Side-chain swaps in a nanobody directed at a GntR family regulator

The target was a GntR family transcriptional regulator from Castellaniella, with the sequence: MTDSDSARTGLASTGLASGTRTIVHDLRNKILDGILPPNLQLLQSEIAGQYGVSRIPVREALNQLKAEGLVTFKKNRGAFVASATLDELYESFDIRIALETYALRLAVPKYTADDLKELESIIDEYDESISPRAWRDLNLRFHLALYAPCARPRLLKLIEDNVLSNDRFVRTYVSLISGKTEPQKDHHKILDACAAGDVSLAVRILEDHINATRRALLNSNQELYSVHSGF

The binder was a 115-residue nanobody, which began as: QVQLQESGGGLVQAGGSLRLSCAASGSISSLGQMTWYRQAPGKQREWVATMDANGGAFYASSVEGRFTLSRDNAKNTVYLQMNSLKPEDTAVYYCNLESIPGEYWGQGTQVTVSS

Modelled complex:
């Protein structure tokens, strides 16, 4: 075990004794990363076996995740990774477009050379990455970094919350279906428009990008999630 | 604790078929997200196919229609059926599992498709 992620490694190597907080953190990240997909049944005994613990800290962790909206309990069936309806997913993209295009309009005129360097750095890291998980994480980072210079803390918080709450439905699909190249082309186009100070073009490319992602996800929803959703 | 073992690679003529297996051992009562990657000489490792924990299957456009994932839960094994193989499918194929509590990789299996 190496120290490549030193903030996490010390706890992970000895952390099963630290109890419920470690389990919550790990399960939350796996749900948000799409490793535990929507509607997956979360069996307490199986999870306890995987972590080498009793069922008590697992039950406590699942209750905490329920309070966070990431887990639901179904009568007589136990715990499941929370899901969303097609209408809820569709609307989440409407909300994304409304908030993010407005934030980008405010941000582009305020970009400094340092802001553009940060965006370029994220794109460069994306080009060097070799895994779909890294692509998903960098894609999220890029989008949030685009808006940061807008200097509207309440707007940024709403954007971040909306993106994080729905990212897991997009995360695996965007990386696996679209591949690395298509999202990266859009990121380059957005950055070029931002660097040129062309607010209207940057906003239009962003909106088209978000809509293309929505169409790809929702058009494939029956095939990707039909066995899991249990409508 | 979890170990992944790929098998089923080999040499095959273009147009032929192979079935790769990725068997997980250790204390797993369910498979997580099982992914096949491949790496040709001198190229970056590329995504091939993924089976999620619910059994949903997803494919790269370069292999869709030719490759099929399947799963045997009793054996903790995911299979990649590769049909209509092309010389450009030549690569080392790696199996990846992302599960509770961790991420695991197999050692890889060589697939060589001759013209």
């Amino acid at each position: 075990m190496t120290d490549s992620d030193s903030a996490r490694t010390g706890l992970a190597s000895t952390g099963l004794a630290s109890g419920t907080r470690t389990i919550v953190h790990d399960l939350r990240n796996k749900i948000l990363d799409g490793i535990l997909p929507p509607n997956l049944q979360l069996l307490q005994s199986e999870i306890a076996g995987q972590y080498g613990v009793s069922r008590i800290p697992v039950r406590e962790a699942l209750n905490q995740l329920k309070a966070e909206g990431l887990v639901t309990f179904k009568k007589n069936r136990g715990a499941f990774v929370a899901s969303a309806t097609l209408d809820e997913l569709y609307e989440s993209f409407d909300i994304r477009i409304a908030l993010e295009t407005y934030a980008l309009r405010l941000a582009v005129p305020k970009y400094t050379a340092d802001d553009l360097k940060e965006l370029e750095s994220i794109i460069d890291e994306y080009d060097e990455s070799i895994s779909p998980r890294a692509w998903r994480d960098l894609n999220l980072r890029f989008h949030l970094a685009l808006y940061a210079p807008c200097a509207r803390p309440r707007l940024l918080k709403l954007i971040e919350d909306n993106v994080l709450s729905n990212d897991r439905f997009v995360r695996t699909y965007v990386s696996l279906i679209s591949g690395k190249t298509e999202p990266q082309k859009d990121h380059h186009k957005i950055l070029d428009a931002c660097a040129a100070g062309d607010v209207s073009l940057a906003v239009r490319i962003l909106e088209d990008h978000i809509n293309a992602t929505r169409r790809a996800l929702l058009n494939s929803n029956q095939e990707l999630y039909s066995v899991h959703s249990g409508f | 604790q979890v170990q992944l073992q790929e098998s089923g690679g080999g040499l095959v003529q273009a147009g032929g078929s192979l079935r790769l297996s990725c068997a997980a051992s250790g204390s797993i009562s369910s498979l997580g997200q099982m992914t096949w990657y491949r790496q040709a000489p001198g190229k970056q490792r590329e995504w091939v196919a993924t089976m999620d924990a619910n059994g949903g299957a997803f494919y790269a456009s370069s292999v869709e229609g030719r490759f099929t994932l399947s799963r045997d839960n009793a054996k903790n094994t995911v299979y990649l059926q590769m049909n209509s193989l092309k010389p450009e499918d030549t690569a080392v194929y790696y199996c990846n599992l992302e599960s509770i509590p961790g991420e695991y990789w197999g050692q890889g299996t060589q697939v060589t498709v001759s013209s």

Residues are numbered sequentially along each chain, not by an antibody scheme. The site centred on a largely nonpolar target loop containing I35, L36, P37 and L40. Target helices contributed L27, K30, E46, Q50 and Y51, and a later stretch of the chain supplied P132, R133 and L176.

All structures and outcomes described here were computed, and no affinity was measured. A script made each variant from the incumbent, the best design up to that point.

(1) The first variant combined A53L and F58L in CDR2. A53 had rested against target P37 and L40, and F58 against target L176 and I177. The pair was predicted to be strongly affinity-reducing and was dropped. No reliable binding pose emerged. Leucine may have crowded the loop at position 53 or covered less surface than the ring at 58, but the two effects were not separated.

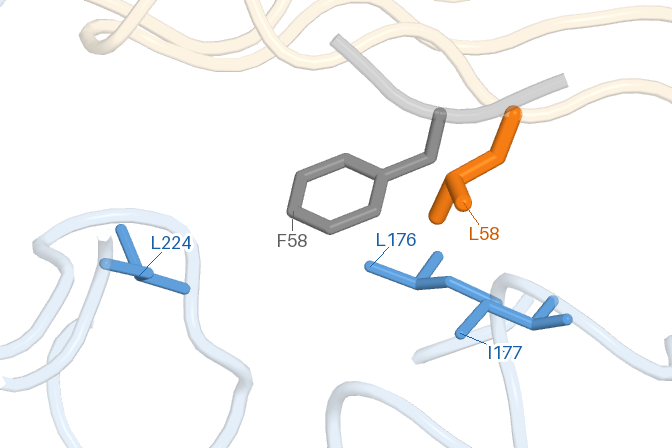
Binder swap F58L, with the old side chain in gray, the new one in orange, and target L176, I177 and L224 in blue. The close-ups each come from a single predicted structure, whose polar contacts are dashed; the text counts only contacts that most of the models share.

(2) N54E, G56S and Y59F also lay in CDR2. N54 had contacted target P37 and L40 and hydrogen-bonded to the P38 backbone, G56 had no lasting contact, and Y59 grazed target L176. Against the incumbent, the swaps were predicted to leave a much poorer binder, which could not be placed with confidence. A charge beside the nonpolar loop was one plausible cause.

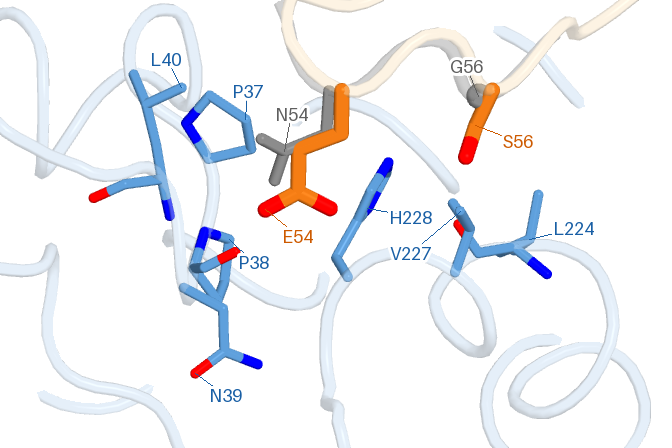
N54E and G56S, laid onto the incumbent's pose near target P37, P38 and L40.

(3) Q33E in CDR1 accompanied G56L in CDR2. Q33 had only brushed target G34, and G56 had no steady partner. With both swaps, the modelled complex seemed more tightly bound, and this variant became the incumbent. E33 lay against target I35, while L56 just reached target Y173. Either addition of surface could have helped.

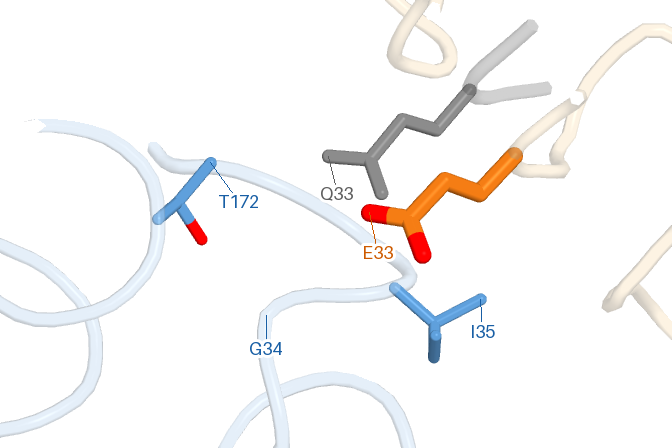
Q33E beside target G34, I35 and T172.

(4) I28T, L56N and I100E spanned all three CDRs. I28 had no stable contact and L56 skimmed target Y173, whereas I100 sat among target L27, L36, Q50 and Y51. The prediction marked the set as strongly affinity-reducing. No dependable pose was found. The likeliest explanation was I100E, since a carboxylate is costly to strip of water in mostly hydrophobic surroundings.

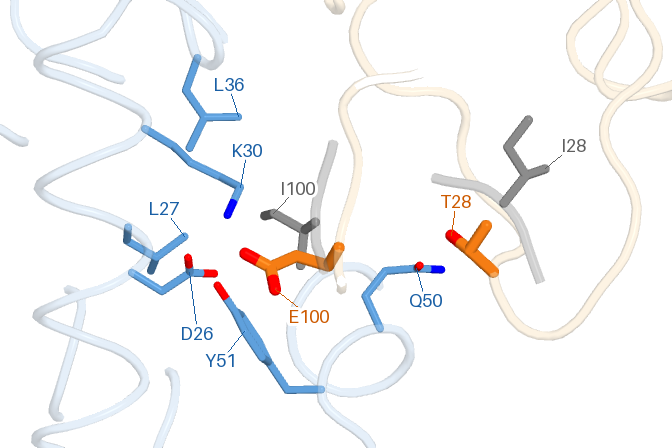
I100E and I28T, superimposed on the incumbent's pose with target L27, L36, Q50 and Y51.

(5) In CDR1, I28Y replaced a residue with no regular partner, and S30A one that hydrogen-bonded to target E46. The binder was predicted to be essentially unchanged, so the incumbent stayed. Y28 grazed target Q50, and A30 made no lasting contact. The serine's hydrogen bond therefore appeared dispensable, unless the tyrosine compensated for it.

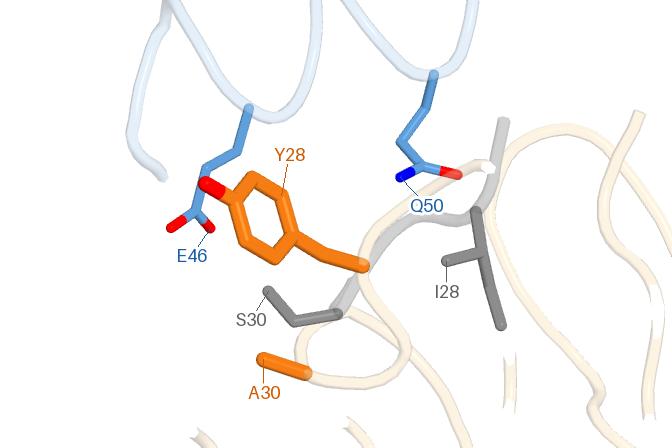
S30A and I28Y near target E46 and Q50.

(6) S27T, N54S and E98D came next. S27 had brushed target Q50, N54 had engaged target P37, P38 and L40, and E98 in CDR3 had touched target I35 and formed a salt bridge with R133. With these swaps, the computed complex seemed more loosely bound. T27 behaved like the serine, and D98 kept I35 while bridging both target K30 and R133. Binder S99 and I100 also gained contacts with target K30 and I47, respectively. S54, however, lost the backbone hydrogen bond and scarcely reached the loop, which may have outweighed those gains.

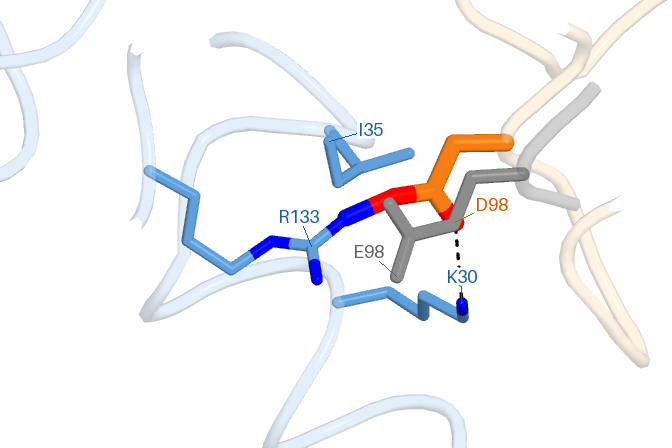
E98D with target K30, I35 and R133.

(7) D52M and L56I in CDR2 and S99Y in CDR3 altered residues that had lightly touched target P37, Y173 and K30, respectively. The combination was computed to be strongly affinity-reducing. It yielded no trustworthy pose, so contacts could not explain the result. Lightly engaged positions may still have lacked room for larger or differently branched side chains.

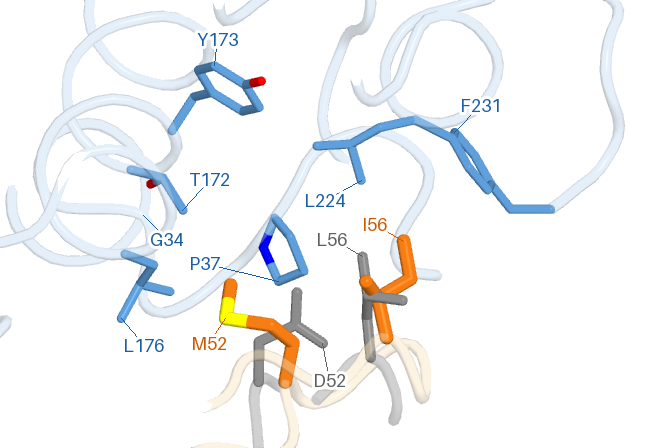
D52M and L56I near target P37, Y173 and L176.

(8) I28F was combined with N54D and E98Y. I28 had no steady contact, N54 had met target P37, P38 and L40, and E98 had met target I35 and R133. Against the incumbent, a far poorer binder was predicted, with no well-defined placement. As in variant 2, an acid at position 54 was suspect, although the bulky ring at 98 could equally have been responsible.

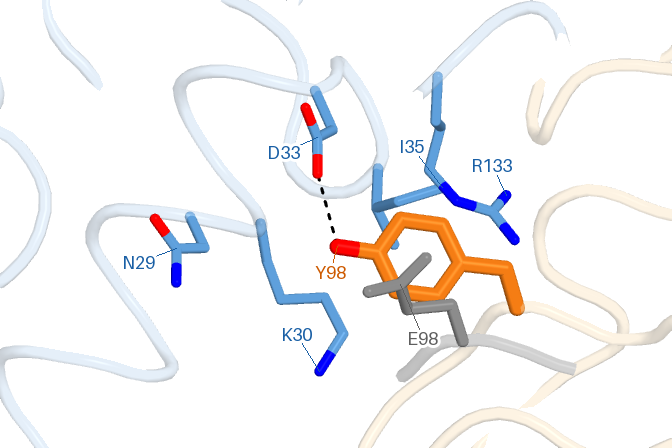
E98Y among target K30, D33, I35 and R133.

(9) G32S, N54L and E98I changed one residue in each CDR. G32 had grazed target I35, N54 had lain on the target loop with its hydrogen bond to P38, and E98 had contacted target I35 and paired with R133. With the three swaps, the predicted complex seemed more tightly bound, and all were carried forward. S32 had no stable contact, L54 rested on P37 and L40, and I98 on I35. Binder S99 gained a backbone hydrogen bond to target K30, and binder I100 reached target I47. Matching nonpolar side chains to the nonpolar loop probably helped, particularly as binder E33 now paired with R133, but no swap was isolated.

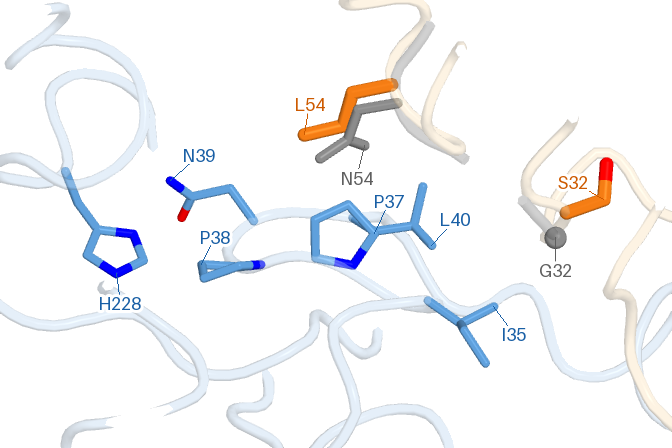
N54L and G32S beside target I35, P37, P38 and L40.

(10) E33N was paired with P101Y in CDR3. E33 had touched target I35 and bridged to R133, while P101 lay against target Y51 and hydrogen-bonded through its backbone to target K30. The expected effect was strongly affinity-reducing. No credible pose remained. Loss of the charge facing R133, or of proline's restraint on CDR3, could have accounted for this.

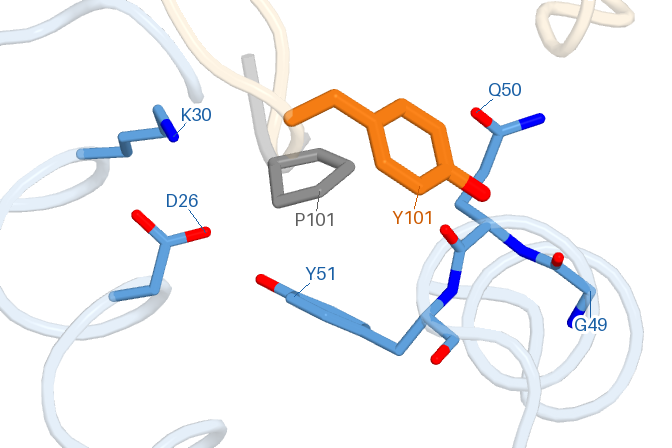
P101Y, laid onto the incumbent's pose near target K30, Q50 and Y51.

(11) S29R in CDR1 came with G102A in CDR3. S29 had hydrogen-bonded to target E46 and touched Q50, and G102 had no persistent contact. The swaps were predicted to leave a much poorer binder than the incumbent, and its position on the target was uncertain. Arginine may have been too large despite the nearby acid, or CDR3 may have needed glycine's backbone freedom.

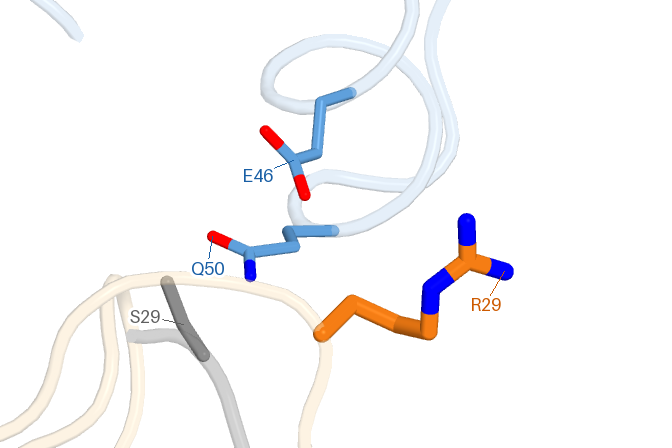
S29R beside target E46 and Q50.

(12) The single swap L31I altered a CDR1 residue nestled against target L40, L42 and I47. With it, the modelled complex seemed more loosely bound. I31 kept L40 but exchanged L42 and I47 for target L36 and E46. Binder I100 also lost I47, although binder P101 gained target Q50. Because the two side chains are isomers, shape was the probable cause: branching nearer the backbone appeared to fit this patch less well.

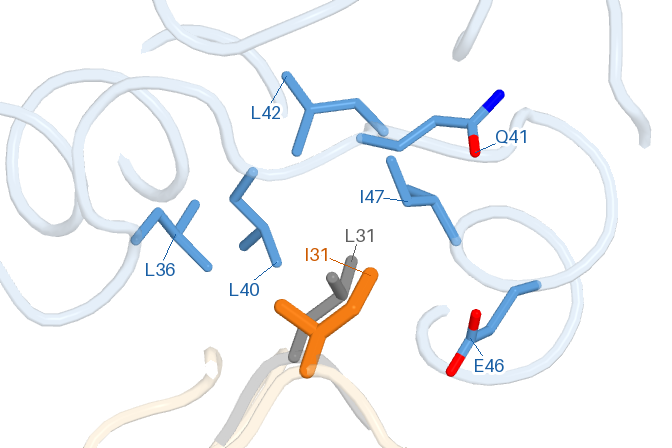
L31I among target L36, L40, L42, E46 and I47.

(13) S27I, S30Y and Y59F were made together. S27 had no steady partner, S30 had hydrogen-bonded to target E46 through side chain and backbone, and Y59 had skimmed target L176. The set was predicted to be about affinity-neutral and was not kept. I27 and F59 made no lasting contact, but Y30 spread over target L40, Q41, L43 and E46, hydrogen-bonding to the Q41 and L43 backbones. Binder T50 reached L176, and binder E103 replaced E33 as the partner of target R133. A broader set of contacts thus brought no evident advantage.

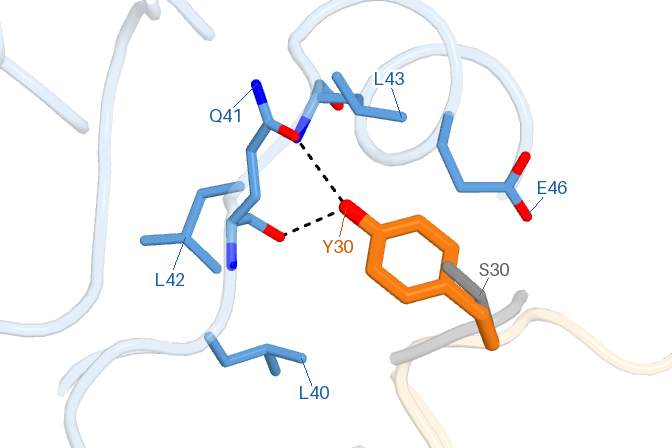
S30Y with target L40, Q41, L43 and E46.

(14) L31M was joined by A53S. L31 had contacted target L40, L42 and I47, and A53 target P37 and L40. Against the incumbent, the pair was predicted to give a poorer binder. M31 retained the leucine's partners and added target L36 and E46, whereas S53 lost P37. A hydroxyl on the nonpolar loop may have been the liability, though methionine's flexibility could also have carried a cost.

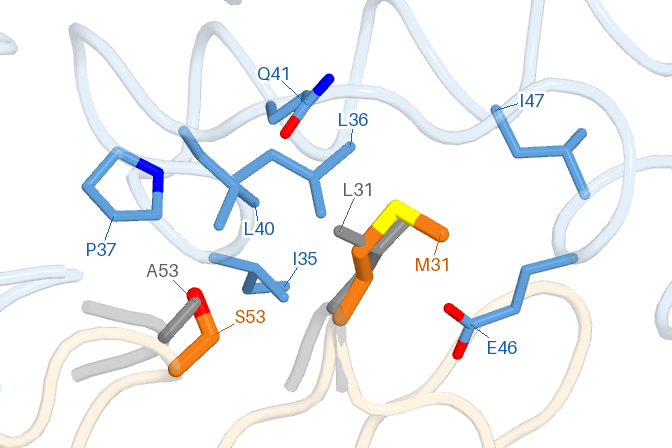
L31M and A53S near target L36, P37, L40 and I47.

(15) D52N alone changed a CDR2 residue that had only brushed target P37. With this swap, the computed complex seemed more tightly bound, and the variant became the incumbent. N52 formed a hydrogen bond to target Y173. The amide probably helped by supplying that bond and removing a charge near the nonpolar loop, with almost no change in size.

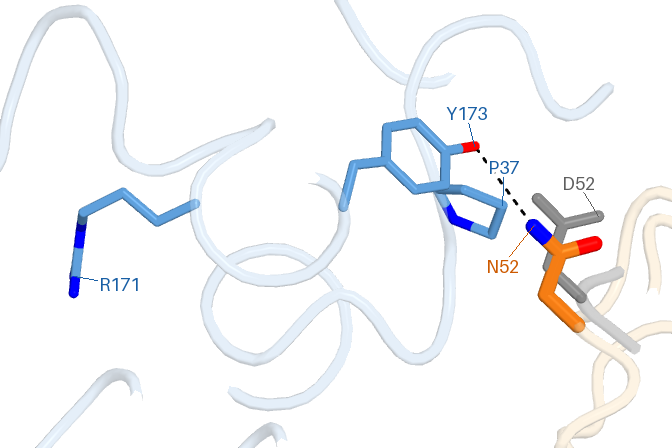
D52N beside target P37, R171 and Y173.

(16) L54Q replaced the leucine lying on target P37 and L40. It was predicted to be affinity-reducing, and leucine was retained. Q54 kept P37 and recovered the hydrogen bond to the target P38 backbone, but lost L40. This isolated swap suggested that nonpolar coverage was worth more here than the hydrogen bond, consistent with the earlier variants at this position.

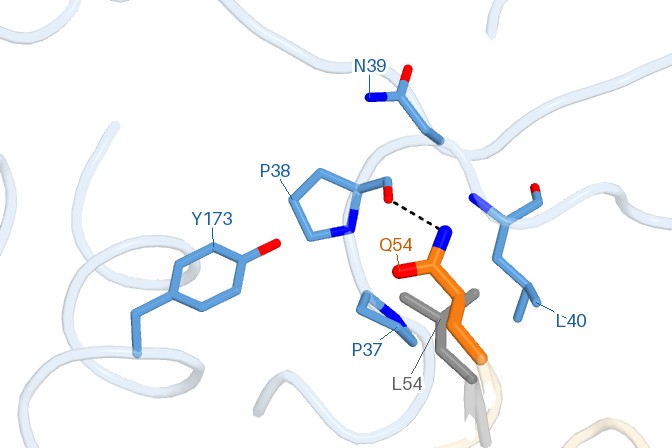
L54Q with target P37, P38 and L40.

(17) S29A removed the hydroxyl from a residue that had hydrogen-bonded to target E46 and touched Q50. Binding was predicted to be about unchanged, and the incumbent stood. A29 only grazed E46, and binder S99 and P101 lost their backbone hydrogen bonds to target K30. The contacts did not explain why these losses were tolerated.

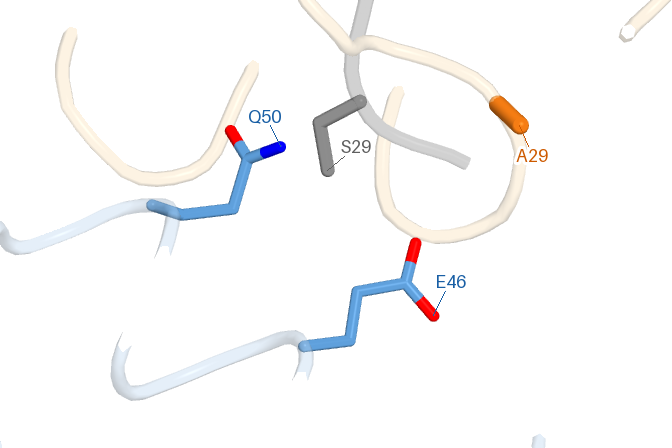
S29A near target E46 and Q50.

The best design overall was variant 15, which carried G32S, Q33E, D52N, N54L, G56L and E98I. It was predicted to bind far better than the starting nanobody, although confidence in its modelled interface was only moderate. Its sequence was: QVQLQESGGGLVQAGGSLRLSCAASGSISSLSEMTWYRQAPGKQREWVATMNALGLAFYASSVEGRFTLSRDNAKNTVYLQMNSLKPEDTAVYYCNLISIPGEYWGQGTQVTVSS

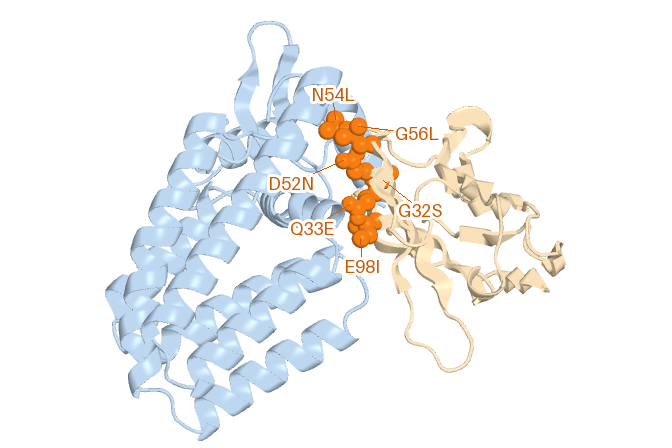
The whole final complex, with the target in pale blue, the binder in pale orange and the side chains that differ from the start as orange spheres.

Taken together, the predictions favored closely fitting nonpolar side chains over the target's I35 to L42 loop and the neighbouring helices. The clearest evidence was for leucine at binder positions 31 and 54, each tested by a single swap. Binder A53, I98 and I100 fitted the same pattern, though only on the evidence of combined swaps, while binder W47 and F58 provided aromatic cover around target L176. The favored polar groups were a neutral amide at binder position 52, facing target Y173, and probably an acid within reach of target R133, supplied here by E33. The hydroxyls of binder S29 and S30 appeared to matter less.

The predictions disfavored isoleucine at binder position 31 and glutamine at 54. With less certainty, they also argued against acids at 54 or 100, larger residues at 53, bulky ones at 29 or 52, and tyrosine at 98, 99 or 101. On this target they rewarded shape and nonpolar fit more consistently than additional hydrogen bonds or salt bridges.